Client: My target is the ribonuclease VapC from Candidatus Desantisbacteria.

Target sequence: MYLVDANVILRYLTEDDKKKADACEKLLERAVDGKEKLFISDMVIAEIIWVLEKIYKYEKDAIRFRIEKILNTPNLIFQNKNLLEESISLYEEANIDFIDAYHIILMRENNIEEIYSYDTDFDRVPQIKRKEP

Starting minibinder: MKKKDLKEFLELLKELFEIIMKAVKGEEKEKAAYQYYVLKKLTSDPDISLKLIKKILDYLKDETEKFKKKDKKVYKKGKKILKKMEKIVKKN

Predicted starting complex, target first:
Amino acid sequence: MYLVDANVILRYLTEDDKKKADACEKLLERAVDGKEKLFISDMVIAEIIWVLEKIYKYEKDAIRFRIEKILNTPNLIFQNKNLLEESISLYEEANIDFIDAYHIILMRENNIEEIYSYDTDFDRVPQIKRKEP
Amino acid sequence: MKKKDLKEFLELLKELFEIIMKAVKGEEKEKAAYQYYVLKKLTSDPDISLKLIKKILDYLKDETEKFKKKDKKVYKKGKKILKKMEKIVKKN
Repeated sequence: MYLVDANVILRYLTEDDKKKADACEKLLERAVDGKEKLFISDMVIAEIIWVLEKIYKYEKDAIRFRIEKILNTPNLIFQNKNLLEESISLYEEANIDFIDAYHIILMRENNIEEIYSYDTDFDRVPQIKRKEP
Repeated sequence: MKKKDLKEFLELLKELFEIIMKAVKGEEKEKAAYQYYVLKKLTSDPDISLKLIKKILDYLKDETEKFKKKDKKVYKKGKKILKKMEKIVKKN
């Protein structure tokens, strides 16, 4: 089993470097065929989304489409697949930062309704109560 | 991109974020630290494409422009660094 870094997935998704994109595509094909087991962390997904949004200027719907394709690739193992699926949906639908979407979903899944945060943007999130220490 | 030029570009990137992080506080500083972290990882590939370097430079120009009315000192310093980065990119 191999951990996959964000830069590998990014070469595949953006195709900036044709040779590296082709190599990364072949890696993913080996995973689909069951010849490689690949692990992708939540942090790697968050990093990919940031780069696609800030550096490549992709719209959130285009980012969601690409991330959902990766999440649905056979034999890729995700740290928290369902959490990522719900988070990318909220990220696009609510037009919020992915990290905020991720934490909102994480709170919902764990029945956590209160957050200690200095970020007043959470005051606008339904069913979440913000407190300062 | 030539190895020497990439190293010079990365030093200028570090210098730019040091200036920004000294000028901002709280969440803005944490955001700037994360920006630098991700960009540093993205540029760690010694064979990074010139196309990606150009996209990074454009992003840095947009981020520096946010200081034009907010902090003229940071804006002026940032523009000087960006000009140096532009020259490196044009050489390649």

Consultant: All structures and outcomes here are model predictions, untested by experiment.

Client: The binder's Tyr34, in helix 2, rests against the target's Trp50. Can I order Y34F without worrying about losing binding?

Consultant: No, binding likely drops. Phenylalanine still meets Trp50, so the missing hydroxyl seems to matter, though the contacts don't show why.

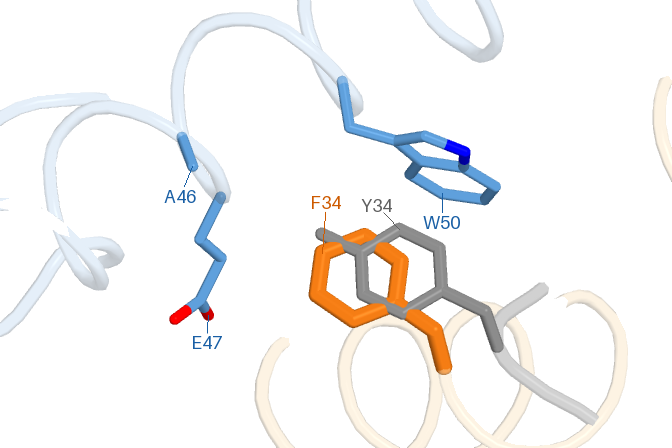
Y34F near Ala46, Glu47 and Trp50, with the old side chain gray, the new one orange and target residues blue. Each close-up shows one of several predicted models, with close polar atoms joined by dashes; some don't hold up in repeat predictions, and the text doesn't count them.

Client: Asp62, in binder helix 3, forms a salt bridge with the target's Lys57. Is D62E expected to keep, gain or lose binding?

Consultant: Likely to keep it. The longer acid makes the same bridge, and with no clear gain, Asp62 stays.

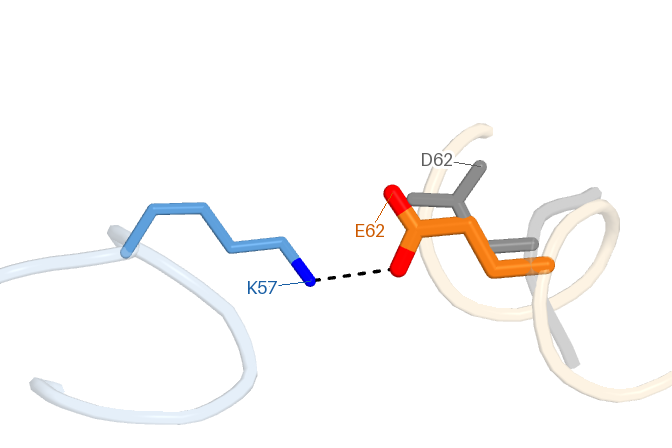
D62E beside the target's Lys57.

Client: Characterise K55G, in helix 3, where the binder's lysine lies against the target's Tyr56.

Consultant: Unfavourable: predicted binding suffers. No reliable binding arrangement emerges, so the reason is uncertain. Glycine offers Tyr56 no side chain and tends to weaken helices.

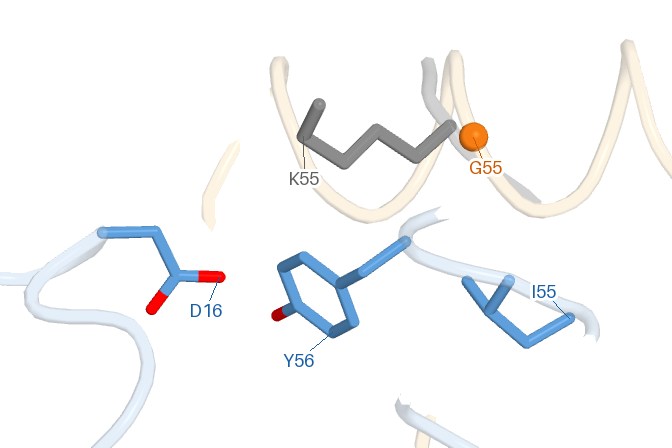
K55G with the target's Asp16, Ile55 and Tyr56.

Client: Glu27, in binder helix 2, sits near the target's Asp119. Can I order E27A without losing binding?

Consultant: Yes, binding should improve in the prediction. Alanine makes no lasting contact, so the gain probably comes from removing repulsion between two acids. This becomes the best design so far.

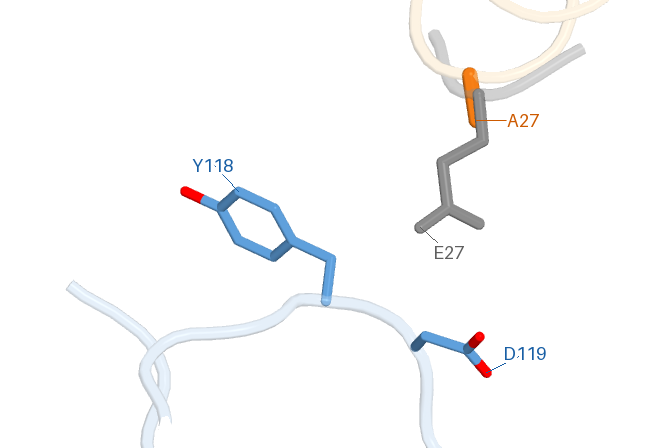
E27A near the target's Tyr118 and Asp119.

Client: The binder's Lys41 forms salt bridges with the target's Asp5 and Glu47, and Leu52 touches its Tyr56. What is expected of K41L with L52F?

Consultant: Likely to lose binding. Leu41 keeps a backbone hydrogen bond to the target's Asn7 but neither bridge, while Phe52 reaches Val51 as well as Tyr56. Elsewhere, binder Tyr37 gains a hydrogen bond, while Leu39 and Asp47 lose contacts. The missing charge is a plausible cause, but this round cannot separate the mutations.

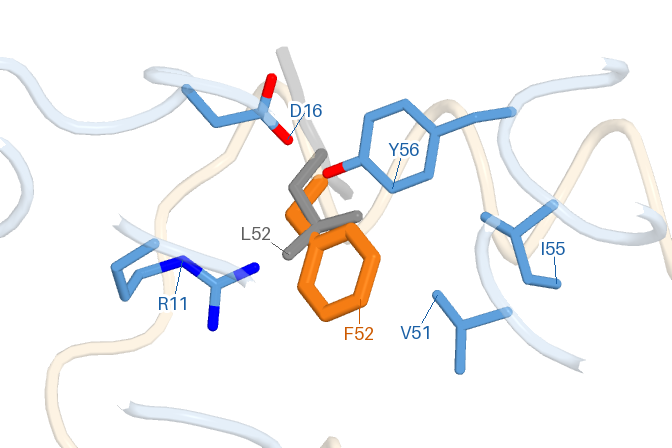
L52F among the target's Arg11, Asp16, Val51, Ile55 and Tyr56.

Client: Characterise I56M, in helix 3, where the binder's isoleucine only grazes the target's Ile55.

Consultant: Unfavourable: modelled binding suffers. Methionine makes no better contact. Binder Lys51 gains a salt bridge to the target's Asp16 while binder Asp47 loses one to Lys20, which leaves the cause unclear.

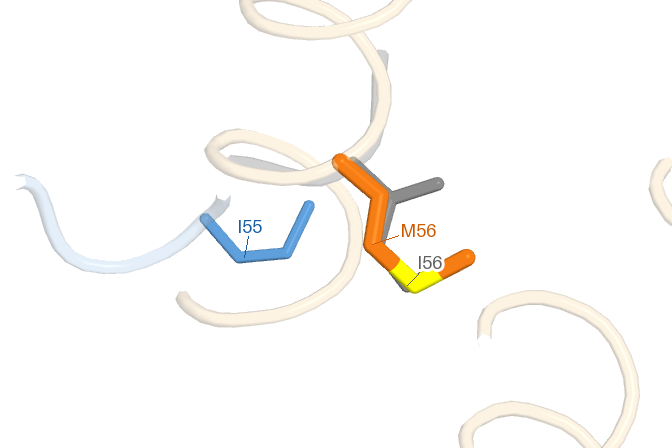
I56M beside the target's Ile55.

Client: In the best design so far, Lys51 of helix 3 hardly reaches the target's Asp16. Is K51N safe to order?

Consultant: Yes, predicted binding improves. Asparagine settles against Asp16 and hydrogen-bonds to it. Further hydrogen bonds appear, from binder Tyr37, Asp45 and the Asp47 backbone to the target's Glu47, Asn7 and Arg11 respectively. The shorter side chain may let this region sit closer. K51N is carried forward.

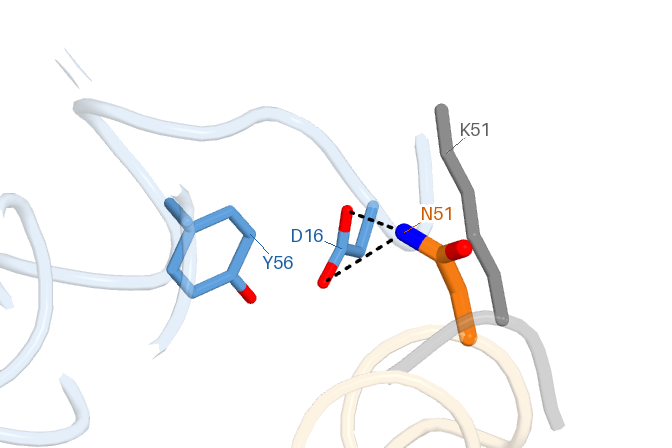
K51N with the target's Asp16 and Tyr56.

Client: In binder helix 3, Leu50 has no regular target contact, and Asp62 now just brushes the target's Lys57. Would L50F with D62E keep, gain or lose binding?

Consultant: Likely to gain it, and both are kept. Glu62 restores the salt bridge, perhaps through its longer reach, while Phe50 stays off the target. D62E alone was neutral in the starting design, so neither mutation can take sole credit.

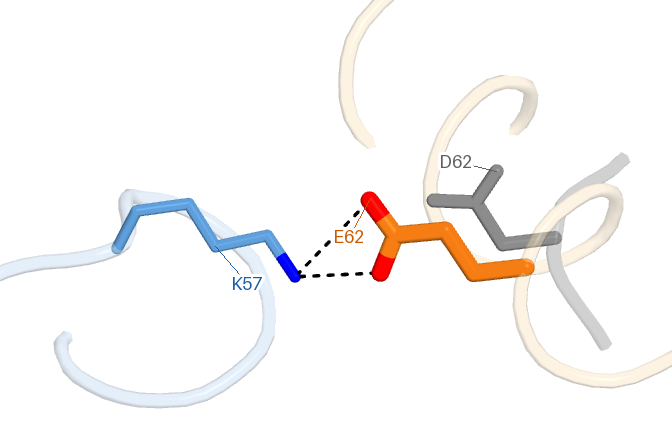
D62E with the target's Lys57.

Client: Characterise K55L, given that the binder's lysine still leans on the target's Tyr56.

Consultant: Neutral: predicted binding is about the same, so Lys55 stays for this round. Leucine also covers Tyr56. Together with the glycine result, that suggests a side chain's carbon bulk matters here more than its charge.

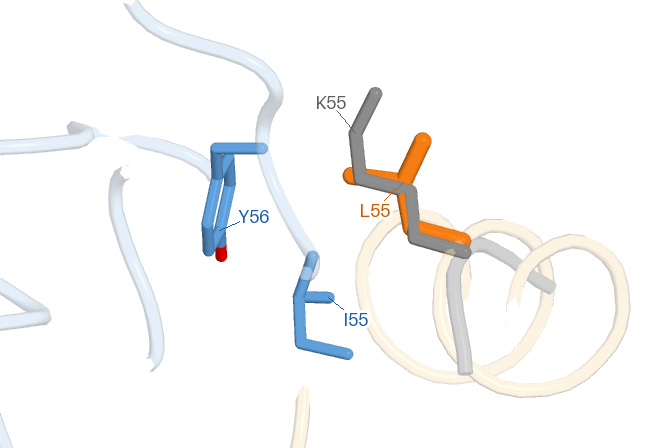
K55L beside the target's Ile55 and Tyr56.

Client: The binder's Leu42 contacts the target's Val51, and Asp45, in the following loop, pairs with its Arg11. Can I order L42A with D45Y without losing binding?

Consultant: No, binding likely drops sharply. Ala42 loses hold of the target, and Tyr45 lies against Asn7 with no salt bridge. A hydrophobic contact and a charge pair vanish together, and either could be responsible.

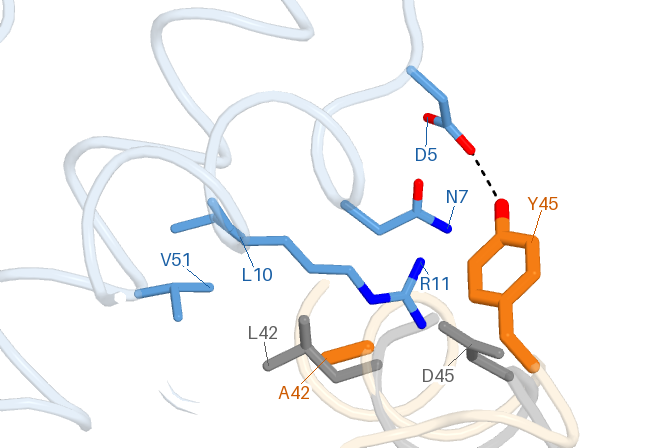
L42A and D45Y among the target's Asp5, Asn7, Leu10, Arg11 and Val51.

Client: Ile48, in that binder loop, skims the target's Arg11. What is expected of I48W?

Consultant: Likely to lose binding. Tryptophan presses against Asn7 and Arg11, but binder Ser49 loses its hydrogen bond to the target's Asp16. The large ring may nudge the loop out of place.

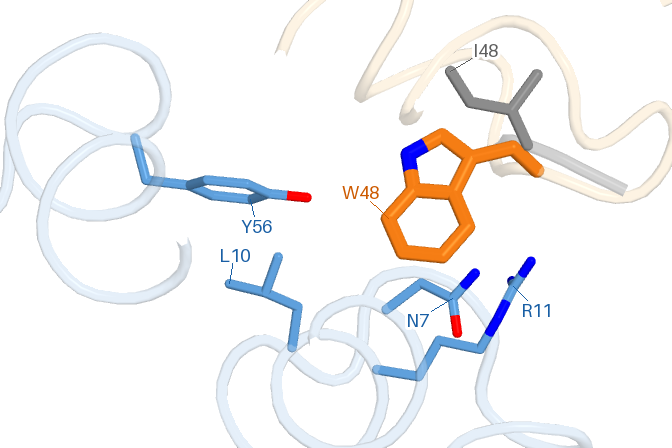
I48W with the target's Asn7, Leu10, Arg11 and Tyr56.

Client: Characterise L42K, D45T, D47N and N51V together. The original binder residues meet the target's Val51, Arg11, Lys20 and Asp16, respectively.

Consultant: Strongly unfavourable: predicted binding suffers badly. Lys42 leaves Val51 for a salt bridge with the target's Glu47, and both it and Thr45 hydrogen-bond to Asn7. However, the bridges to Arg11 and Lys20 disappear, as does binder Lys41's bridge to Asp5. The new valine touches Asp16 but cannot hydrogen-bond to it. These losses apparently outweigh the gains, though no single mutation can be blamed.

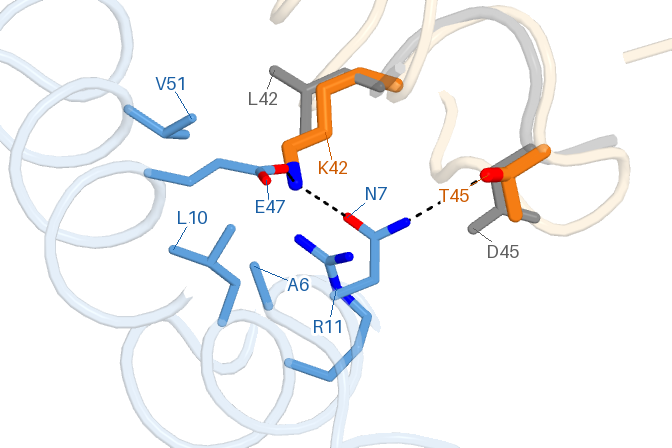
L42K and D45T near the target's Asn7, Arg11, Glu47 and Val51.

Client: Can I order E18G, M21L, A33Q and K55L together without losing binding? The first two sit in binder helix 1 and the third in helix 2. Only Lys55 steadily touches the target, at Tyr56.

Consultant: Yes, modelled binding improves, and all four enter the best design so far. Leu55 keeps the Tyr56 contact, and the others remain off the interface. Since K55L alone was neutral, the others probably contribute, perhaps through the binder's fold, but the contacts don't explain the gain.

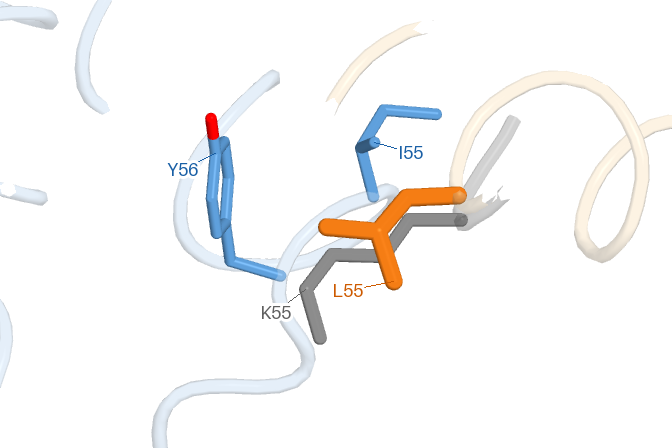
K55L against the target's Ile55 and Tyr56.

Client: The binder's Ile48 still makes only glancing contact with the target's Arg11. Would I48Y keep, gain or lose binding?

Consultant: Likely to lose it. Tyrosine engages Arg11 no better. Binder Lys41 trades its Asp5 bridge for a backbone hydrogen bond to Asn7, and Asp45 trades its Asn7 hydrogen bond for a Lys20 bridge. As with tryptophan, an aromatic ring seems to unsettle nearby polar contacts.

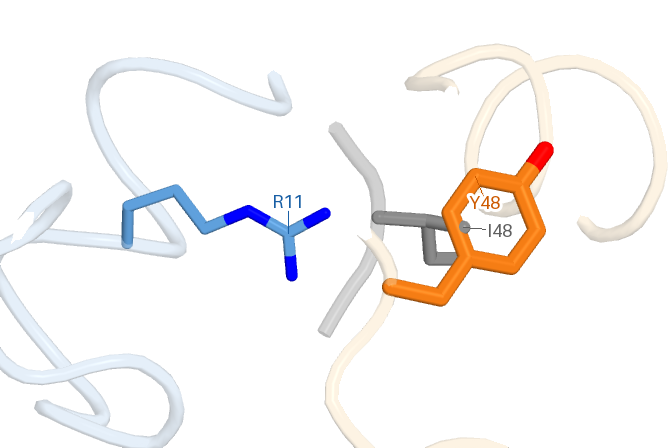
I48Y beside the target's Arg11.

Client: Characterise L39F, in helix 2, where the binder's leucine nestles against the target's Trp50 and Ile55.

Consultant: Strongly unfavourable: computed binding falls steeply. Phenylalanine touches both residues, but binder Leu42 comes away from the target's Val51. The ring is probably too bulky and props the helix off this hydrophobic patch.

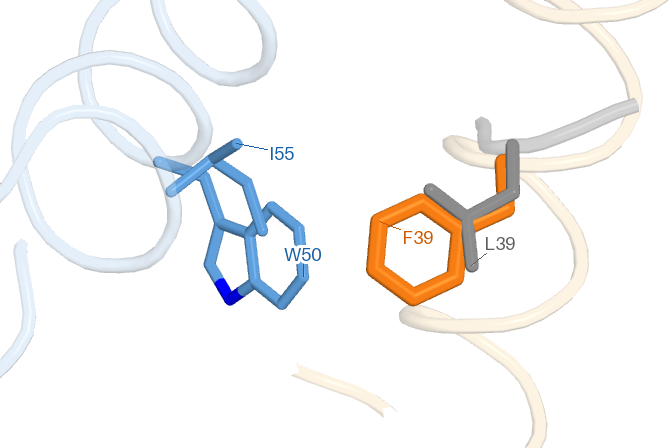
L39F with the target's Trp50 and Ile55.

Client: The binder's Tyr34 still lies on the target's Trp50. Is Y34I safe to order?

Consultant: No, binding likely drops. Isoleucine scarcely reaches Trp50, and binder Tyr37 loses its hold on the target's Glu47. Since phenylalanine also fell short, both the ring and the hydroxyl may matter.

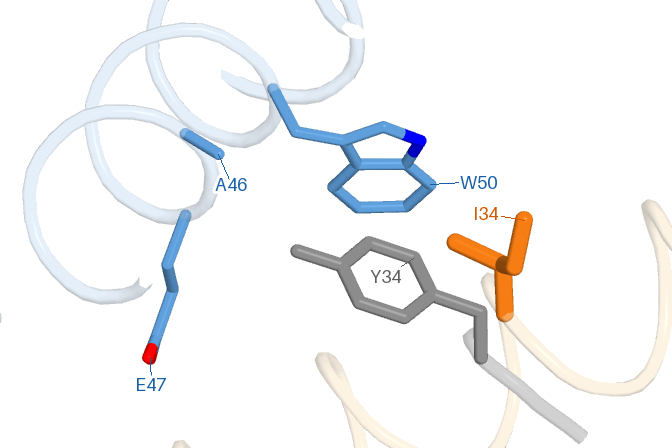
Y34I near the target's Ala46, Glu47 and Trp50.

Client: Lys41, in binder helix 2, bridges the target's Asp5 and Glu47. What is expected of K41A?

Consultant: Likely to lose binding. Alanine reaches neither acid, and binder Leu39 slips off the target's Ile55. With the earlier K41L pair, this suggests that a positive charge here helps anchor the helix.

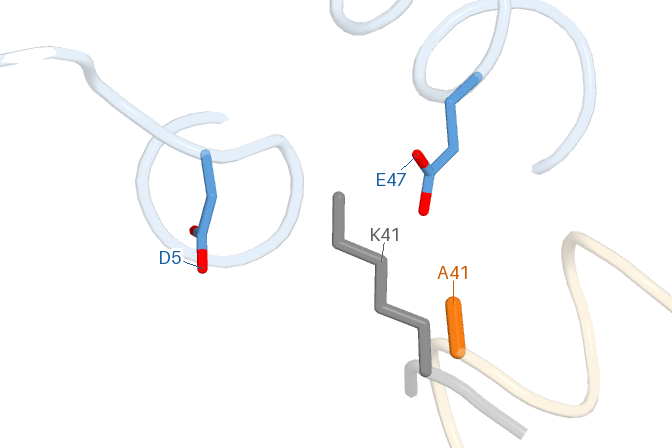
K41A with the target's Asp5 and Glu47.

Client: Which design is best overall?

Consultant: The one carrying E18G, M21L, E27A, A33Q, L50F, K51N, K55L and D62E. It is predicted to bind far better than the start, and its interface is modelled with confidence.

Final sequence: MKKKDLKEFLELLKELFGIILKAVKGAEKEKAQYQYYVLKKLTSDPDISFNLIKLILDYLKEETEKFKKKDKKVYKKGKKILKKMEKIVKKN

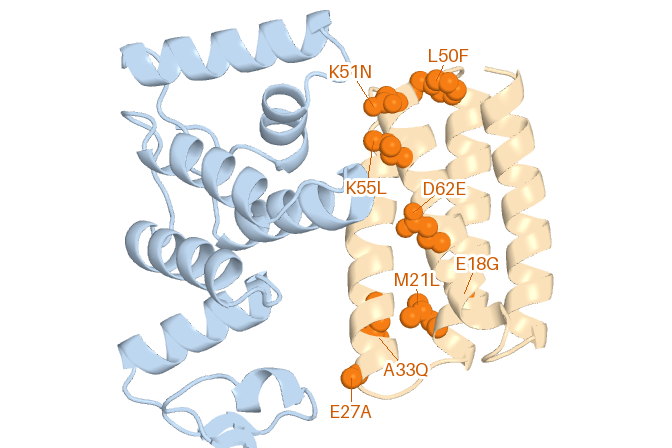
The final complex, with the target pale blue, the binder pale orange and side chains that differ from the start as orange spheres.

Client: What does this target want from a binder?

Consultant: The predictions favour closely fitted cover for its Trp50, Val51, Ile55 and Tyr56. Binder Tyr34, Leu39 and Leu42 supply this from helix 2, and position 55 in helix 3 accepts leucine or lysine. Gln35, Val38, Leu52 and Tyr59 also line the patch, though none was changed alone.

Around it, they favour matched polar partners: binder Lys41 for the target's Asp5 and Glu47, Tyr37 for Glu47, and Ser49 and Asn51 for Asp16. Acids at binder positions 45, 47 and 62 meet the target's Arg11, Lys20 and Lys57, although the first two were only replaced alongside other mutations.

In the binder, they argue against an acid at 27 near the target's Asp119, aromatic rings at 39 or 48, glycine at 55, methionine at 56, and giving up Tyr34 or the charge at 41. Extra contact made by a larger side chain is not expected to help if it costs its neighbours theirs.